Client: The target is the SCP2 domain-containing protein from Mycobacterium sp. 852002-40037_SCH5390672.

Target sequence: MMSNDPPQVRRVIAEVSRPQLAAFLRTDQGQSALEQALIGMPDVYIPGKVDTEMSIRWSIQRKPADVIAMDVIVAPQRCEVQPVSDARIPTVTVTLDATSFVELASGAKRGKDLLLHGVLRLKGSVRLALKMEKLFALGD

Starting minibinder: NKGLTPEEKEARTPDLLSELMHALYGLLKARAAFRRGDISEAELREAERRVEEAFRRYKDFVASA

Backbone model:
Amino acid sequence: MMSNDPPQVRRVIAEVSRPQLAAFLRTDQGQSALEQALIGMPDVYIPGKVDTEMSIRWSIQRKPADVIAMDVIVAPQRCEVQPVSDARIPTVTVTLDATSFVELASGAKRGKDLLLHGVLRLKGSVRLALKMEKLFALGD
Amino acid sequence: NKGLTPEEKEARTPDLLSELMHALYGLLKARAAFRRGDISEAELREAERRVEEAFRRYKDFVASA
């Protein structure tokens, strides 16, 4: 077993045409894929990394006025996904376009790089945002 | 068999990418399930194979232009 191969998910996404990916993510099929990725976050959650319940509001922009948004609730031993609620003040809101979300979730790009290039925006706890790659088993 | 026009290729690409994205999400879920002991190593390897197959179909289709 040779352990130096790049992670399969990261490699595959890195080799997909970005214009084709962006176009796909604007379709109804692309919306379903993005929603499934968010709804599936509890299945890949790594417990024990946070000390208290916190919330991450994902805001994924496909077009200027077309946003997929959901709240991901993380706690020491559980994770769940809920619709965005006006009554909840999220610990952090993460805003990025759909292509950048796929690149982040697959590990093709690092969250700090997306933030430095202005592609990913944060409102709230930067500390929680920087932990996100450690909270979910994505793209490894 | 016959070469596809640019318009025909554009029409088929979303379906190929949908299959690829579903396979990728399936693999991520399978990895997590394997860590929990919920699925076998064979089931994990099948999820990996499905990603490679969907990826090959995407690449072959795009390259045939």

Consultant: All structures and binding effects here come from computation rather than measurement.

Client: What happens with R31F and E52Q in the binder?

Consultant: Predicted affinity is about the same, so the parent sequence stays. R31 only grazes the target, while F31 lies against target N4 and P6. Q52 still touches target Q8 but loses E52's hydrogen bond to it and the salt bridge to target R11.

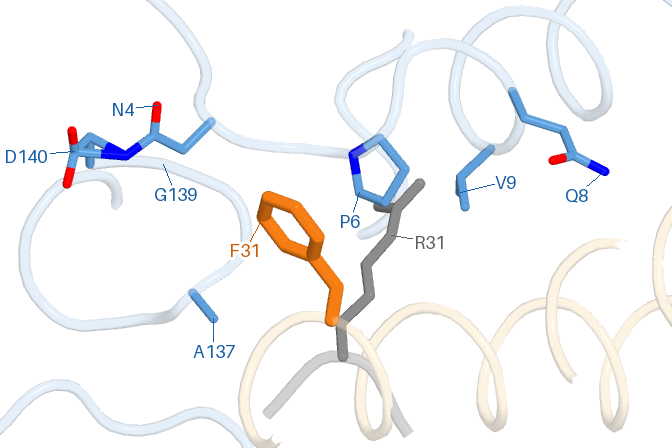
R31F, with the old side chain gray, the new one orange, and target residues including N4, P6 and D140 blue. Dashes in these pictures mark polar contacts in a single prediction; only those that persist from model to model count as bonds in the text.

Client: How about P14I, M21E, F55M and Y58R?

Consultant: This mutant is inferior by the score and is dropped. I14 reaches target F24 and T27, but E21 gives up methionine's hydrophobic contacts with target I13, F24 and V102, plausibly because a charge suits them poorly. M55 loses target E15, and R58 loses the hydrogen bond to target S17's backbone.

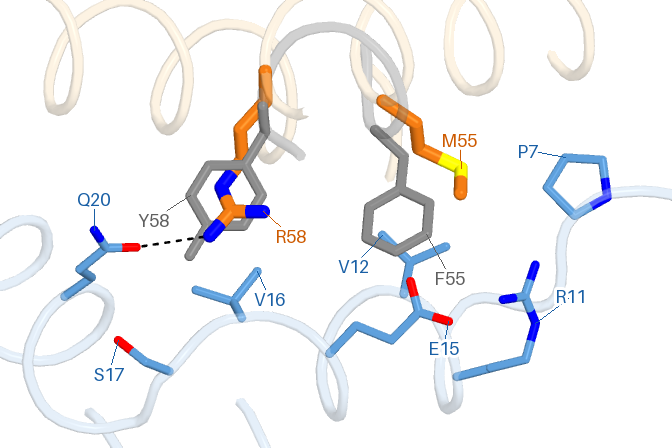
Y58R and F55M near target V12, E15, V16, S17 and Q20.

Client: And R31F alone?

Consultant: It ties with the parent sequence and is not kept. The ring meets target N4, D5 and P6, apparently with no net benefit.

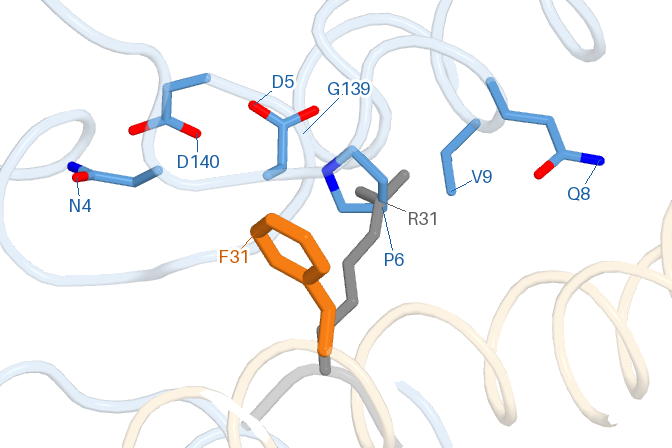
R31F near target N4, D5 and P6.

Client: What does T13I do?

Consultant: It is expected to enhance affinity, and the mutant becomes the parent sequence. Both side chains rest against target Q20 from the binder's first helix, and isoleucine may cover it better with its extra nonpolar surface. Binder R31 also gains a salt bridge to target D140, so the benefit may not be purely local.

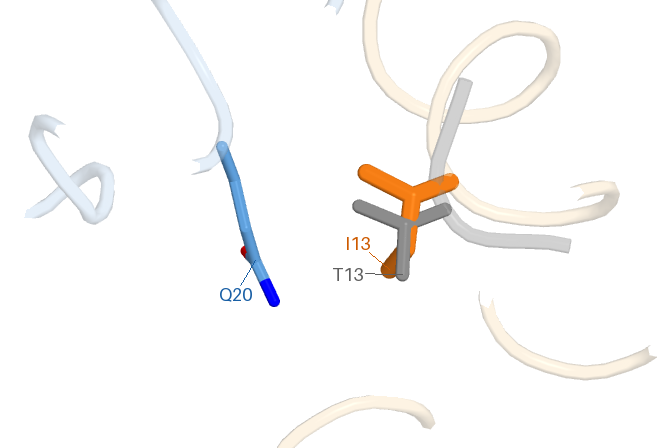
T13I beside target Q20.

Client: What about A32S?

Consultant: The score hardly moves, and A32 stays. Serine keeps the contact with target V44 and adds a hydrogen bond to target D43's backbone, which may only repay the cost of taking a hydroxyl out of water.

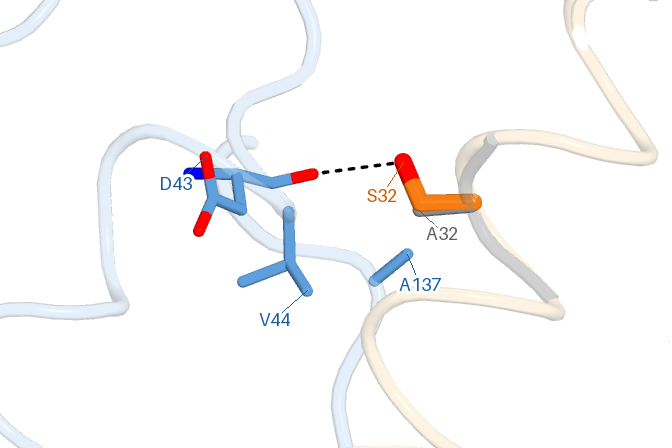
A32S near target D43 and V44.

Client: How do L17M, L27Y, R35Q and E52I fare?

Consultant: Together they are expected to reduce affinity and are set aside. M17 adds target L21 to leucine's contacts, while Y27, Q35 and I52 settle against target V9, I46 and Q8, respectively. However, binder M21 loses target I13, and binder L24 loses target V9 and V12. That disturbed hydrophobic center may outweigh the additions.

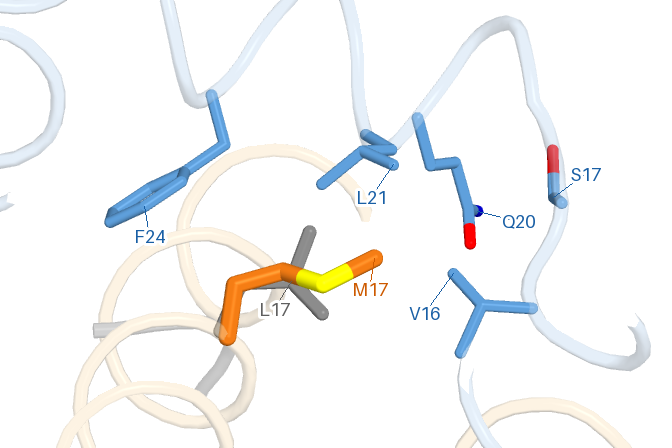
L17M among target V16, Q20, L21 and F24.

Client: And S18N, L20V, L24Y and R36T?

Consultant: The mutant is inferior by the score, so the parent sequence stands. N18 keeps serine's neighbors, but the shorter V20 scarcely reaches target V12. Y24 leaves target V9 and V12 and hydrogen bonds to target S106's backbone, perhaps being too bulky for leucine's place. T36 loses arginine's hydrogen bond to target D43's backbone.

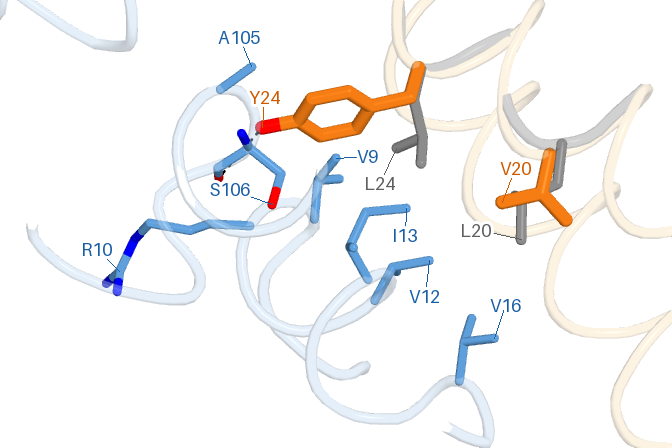
L24Y and L20V near target V9, V12, I13 and S106.

Client: What comes of Y25F, R35N, E48D and Y58E?

Consultant: They are expected to reduce affinity sharply and are discarded. F25 lacks the hydroxyl that bonds to target G40's backbone, N35 has no lasting contact, and D48 loses target P7. E58 forfeits tyrosine's contact with target V16 and its hydrogen bonds to target S17 and Q20. That looks the costliest change, though it is not isolated.

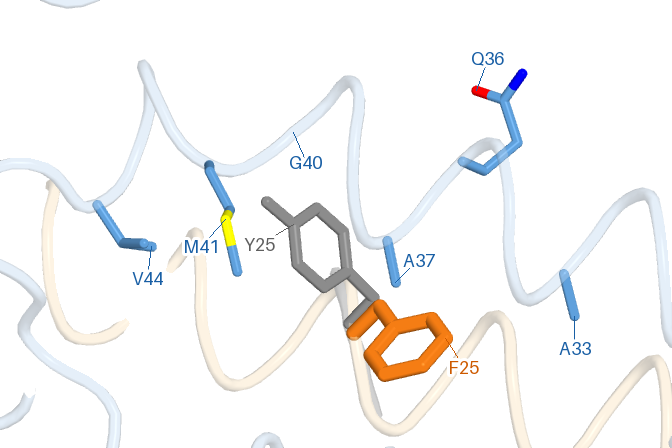
Y25F near target A37 and G40.

Client: What if the only mutation is E48S?

Consultant: Predicted affinity holds level, and E48 remains. This second-helix position exchanges contact with target P7 for hydrogen bonds to target Q8, seemingly an even trade.

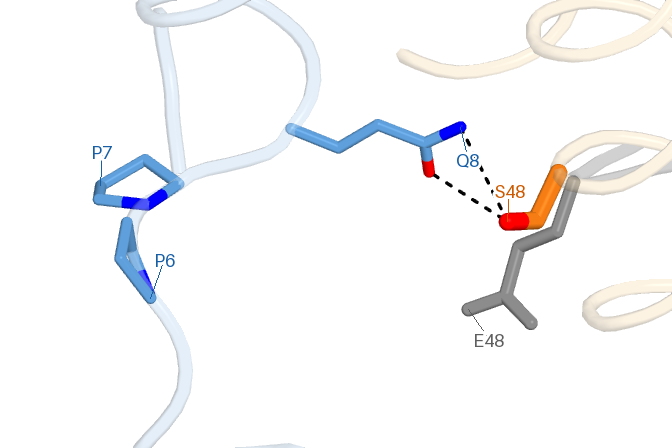
E48S near target P6, P7 and Q8.

Client: And A32V?

Consultant: It is comparable by the score and is not adopted. Valine touches target V44 as alanine does. Binder R36 loses its hydrogen bond to target D43's backbone, which suggests that bond is dispensable.

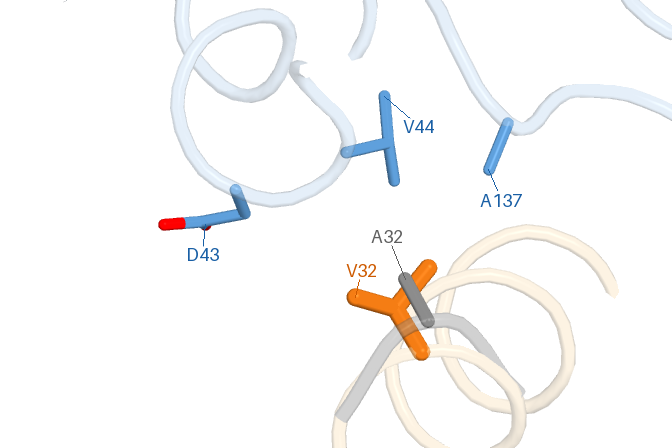
A32V beside target D43 and V44.

Client: How about H22T, L24F, A32R and R36N?

Consultant: This set is expected to reduce affinity and is rejected. R32 adds a hydrogen bond to target Y45's backbone, but T22 and N36 have no stable partners. F24 in the binder abandons target V9, V12 and I13 for target S106. Tyrosine shifts similarly, suggesting that a ring fits poorly here.

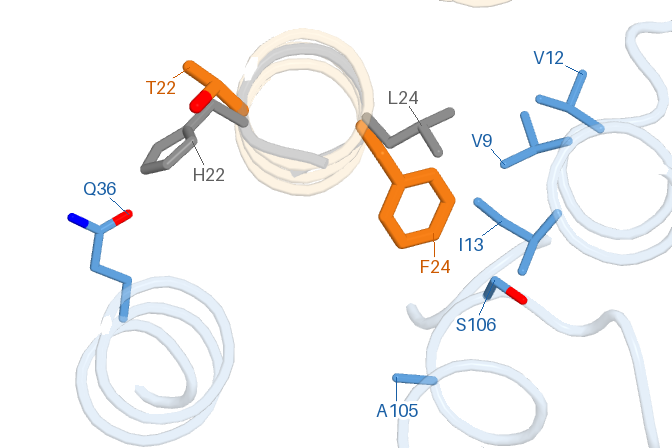
L24F and H22T with target V9, V12, I13, Q36 and S106.

Client: What do K29Y, E48R, F55A and K59L give?

Consultant: A mutant that is inferior by the score, so nothing carries forward. R48 gains a salt bridge to target D5, but Y29 and L59 surrender those to target D43 and E15. The small A55 touches target V12 without reaching target E15. Weaker coverage and lost charge pairing could both contribute.

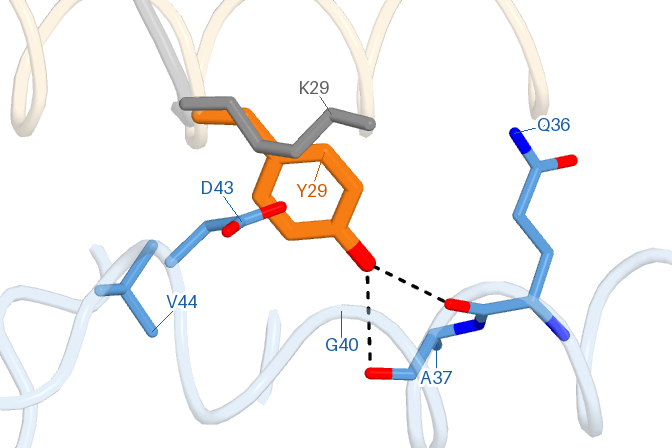
K29Y near target D43 and V44.

Client: And I13F, S18G, R31W and R35P?

Consultant: These are expected to reduce affinity greatly, and the parent sequence stays. F13 still meets target Q20, but G18 largely lets go of target F24 and Q29. W31 trades bonds to target P7 and D140 for contact with target M1, and P35 has no firm partner. Glycine and proline may also destabilize the first helix.

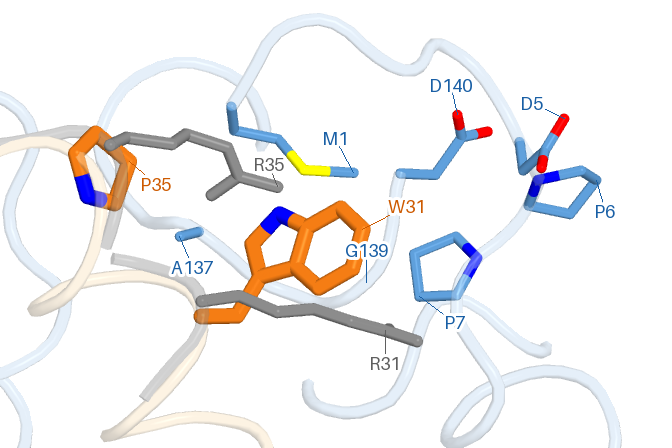
R31W and R35P near target M1, P7 and D140.

Client: What about E8Q, E19D, Y25I and K29S?

Consultant: This mutant is superior by the score and becomes the parent sequence. Positions 8 and 19 make no lasting target contact before or after. I25 keeps target A37 and exchanges target G40 for Q36, while S29 replaces the salt bridge to target D43 with a hydrogen bond. Binder H22 now meets target A33. Smaller side chains may let the helices sit closer, but no single mutation can take the credit.

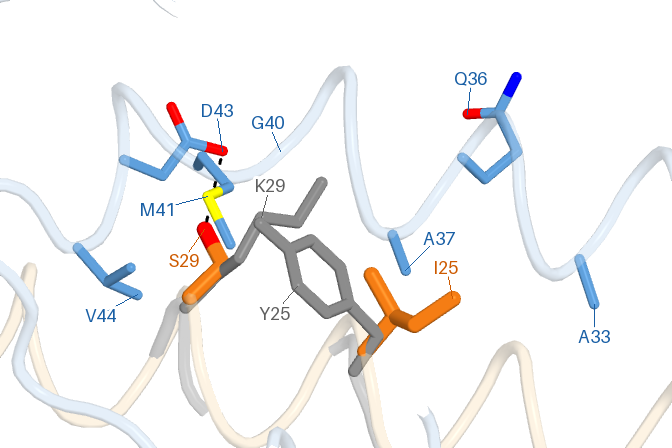
Y25I and K29S near target Q36, A37, G40 and D43.

Client: How do I13H and E48H fare?

Consultant: The pair is far inferior by the score and is dropped. H13 hydrogen bonds to target Q20, but binder L17 loses its contact and binder Y58 its hydrogen bond with that residue, so histidine may displace more useful partners. H48 lies against target P6, and position 48's backbone bond to target Q8 disappears.

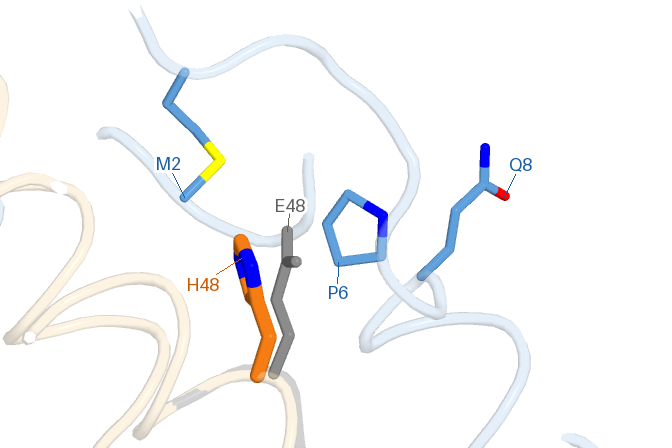
E48H near target M2, P6 and Q8.

Client: And P14N with E52A?

Consultant: They are expected to enhance affinity, and both enter the parent sequence. N14 rests against target F24, which proline only brushes, and removing proline may relax the helix. A52 sheds the bonds to target Q8 and R11, while binder E48 and V51 settle against target P7. Either mutation could be responsible.

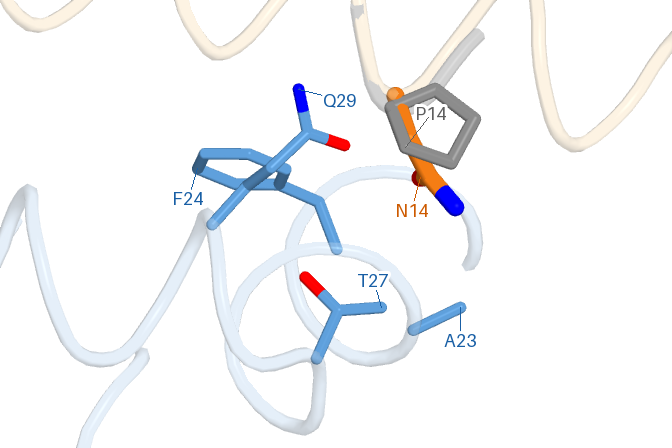
P14N near target F24, T27 and Q29.

Client: What happens with N14H, M21W, R35W and F55W?

Consultant: The mutant is inferior by the score and is not kept. H14 adds target A23, W21 trades target F24 for A37 and V102, and W55 trades target M2 for V16. W35 finds no stable partner. Binder S18, H22 and I25 lose target Q29, A33 and Q36, respectively, so the added bulk may wedge the helices apart.

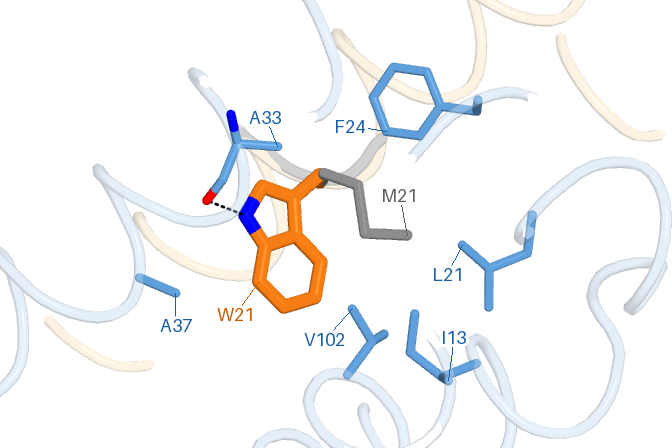
M21W among target I13, F24, A33, A37 and V102.

Client: How about L17N and A52S?

Consultant: They are expected to reduce affinity severely and are discarded. No binding arrangement is reliably predicted, so the new contacts are unknown. L17 nestles among target V16, Q20 and F24, whereas A52 only skims target P7. Putting a polar amide in that largely hydrophobic leucine site seems the likelier cause.

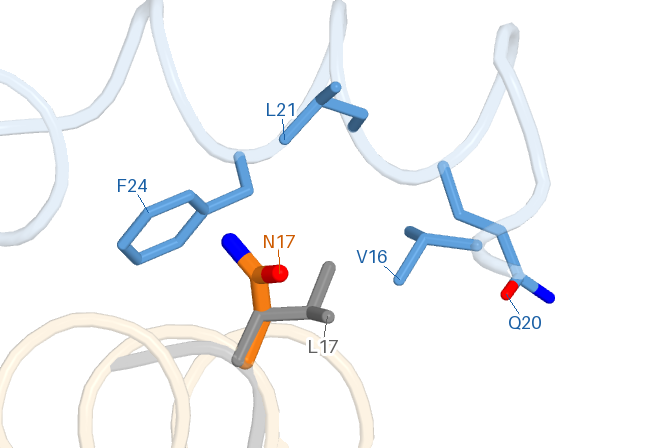
L17N laid onto the parent sequence's pose, near target V16, Q20, L21 and F24.

Client: And R31K?

Consultant: Predicted affinity is essentially unchanged, and R31 stays. Lysine loses arginine's hydrogen bonds to the backbone of target G139 and D140, along with the salt bridge to D140. These exposed bonds may be worth little in water.

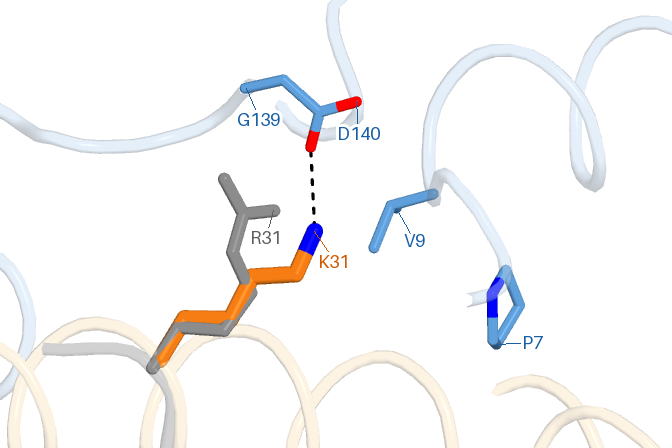
R31K near target P7, G139 and D140.

Client: Which design is best overall?

Consultant: The one carrying E8Q, T13I, P14N, E19D, Y25I, K29S and E52A. It is far superior to the start by the score, and its interface is confidently predicted.

Final sequence: NKGLTPEQKEARINDLLSDLMHALIGLLSARAAFRRGDISEAELREAERRVAEAFRRYKDFVASA

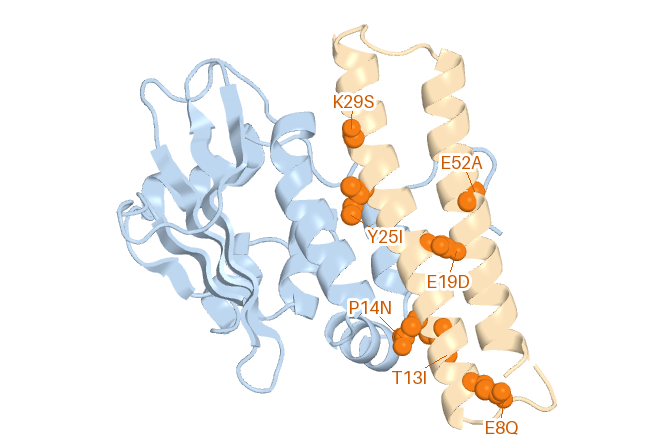
The final complex, with the target pale blue, the binder pale orange and side chains that differ from the start as orange spheres.

Client: What does this target want from a binder?

Consultant: The predictions favor a first helix with a stripe of medium-sized hydrophobic side chains. Binder L17 and M21 cover target V16, F24 and I13, while binder L20, L24 and L28 line target V9, V12, I13 and L138. Isoleucine at binder position 13, against target Q20, is the only improvement shown by a lone mutation.

On the second helix, they favor keeping F55 against target V12 and E15, K59 paired with target E15, and Y58, whose ring and hydroxyl suit target V16, S17 and Q20. They also favor I25 with S29, facing target Q36, A37 and D43, and N14 with A52, though only as parts of combinations. Binder positions 31, 32 and 48 tolerate some substitutions, and extra hydrogen bonds at 32 and 48 bring no predicted gain.

The predictions argue against polar or charged residues at binder positions 17 and 21, rings at 21 and 24, loss of tyrosine at 58, and glycine or proline within the contacting helix. Each warning rests on mutants with several mutations, so it remains an inference.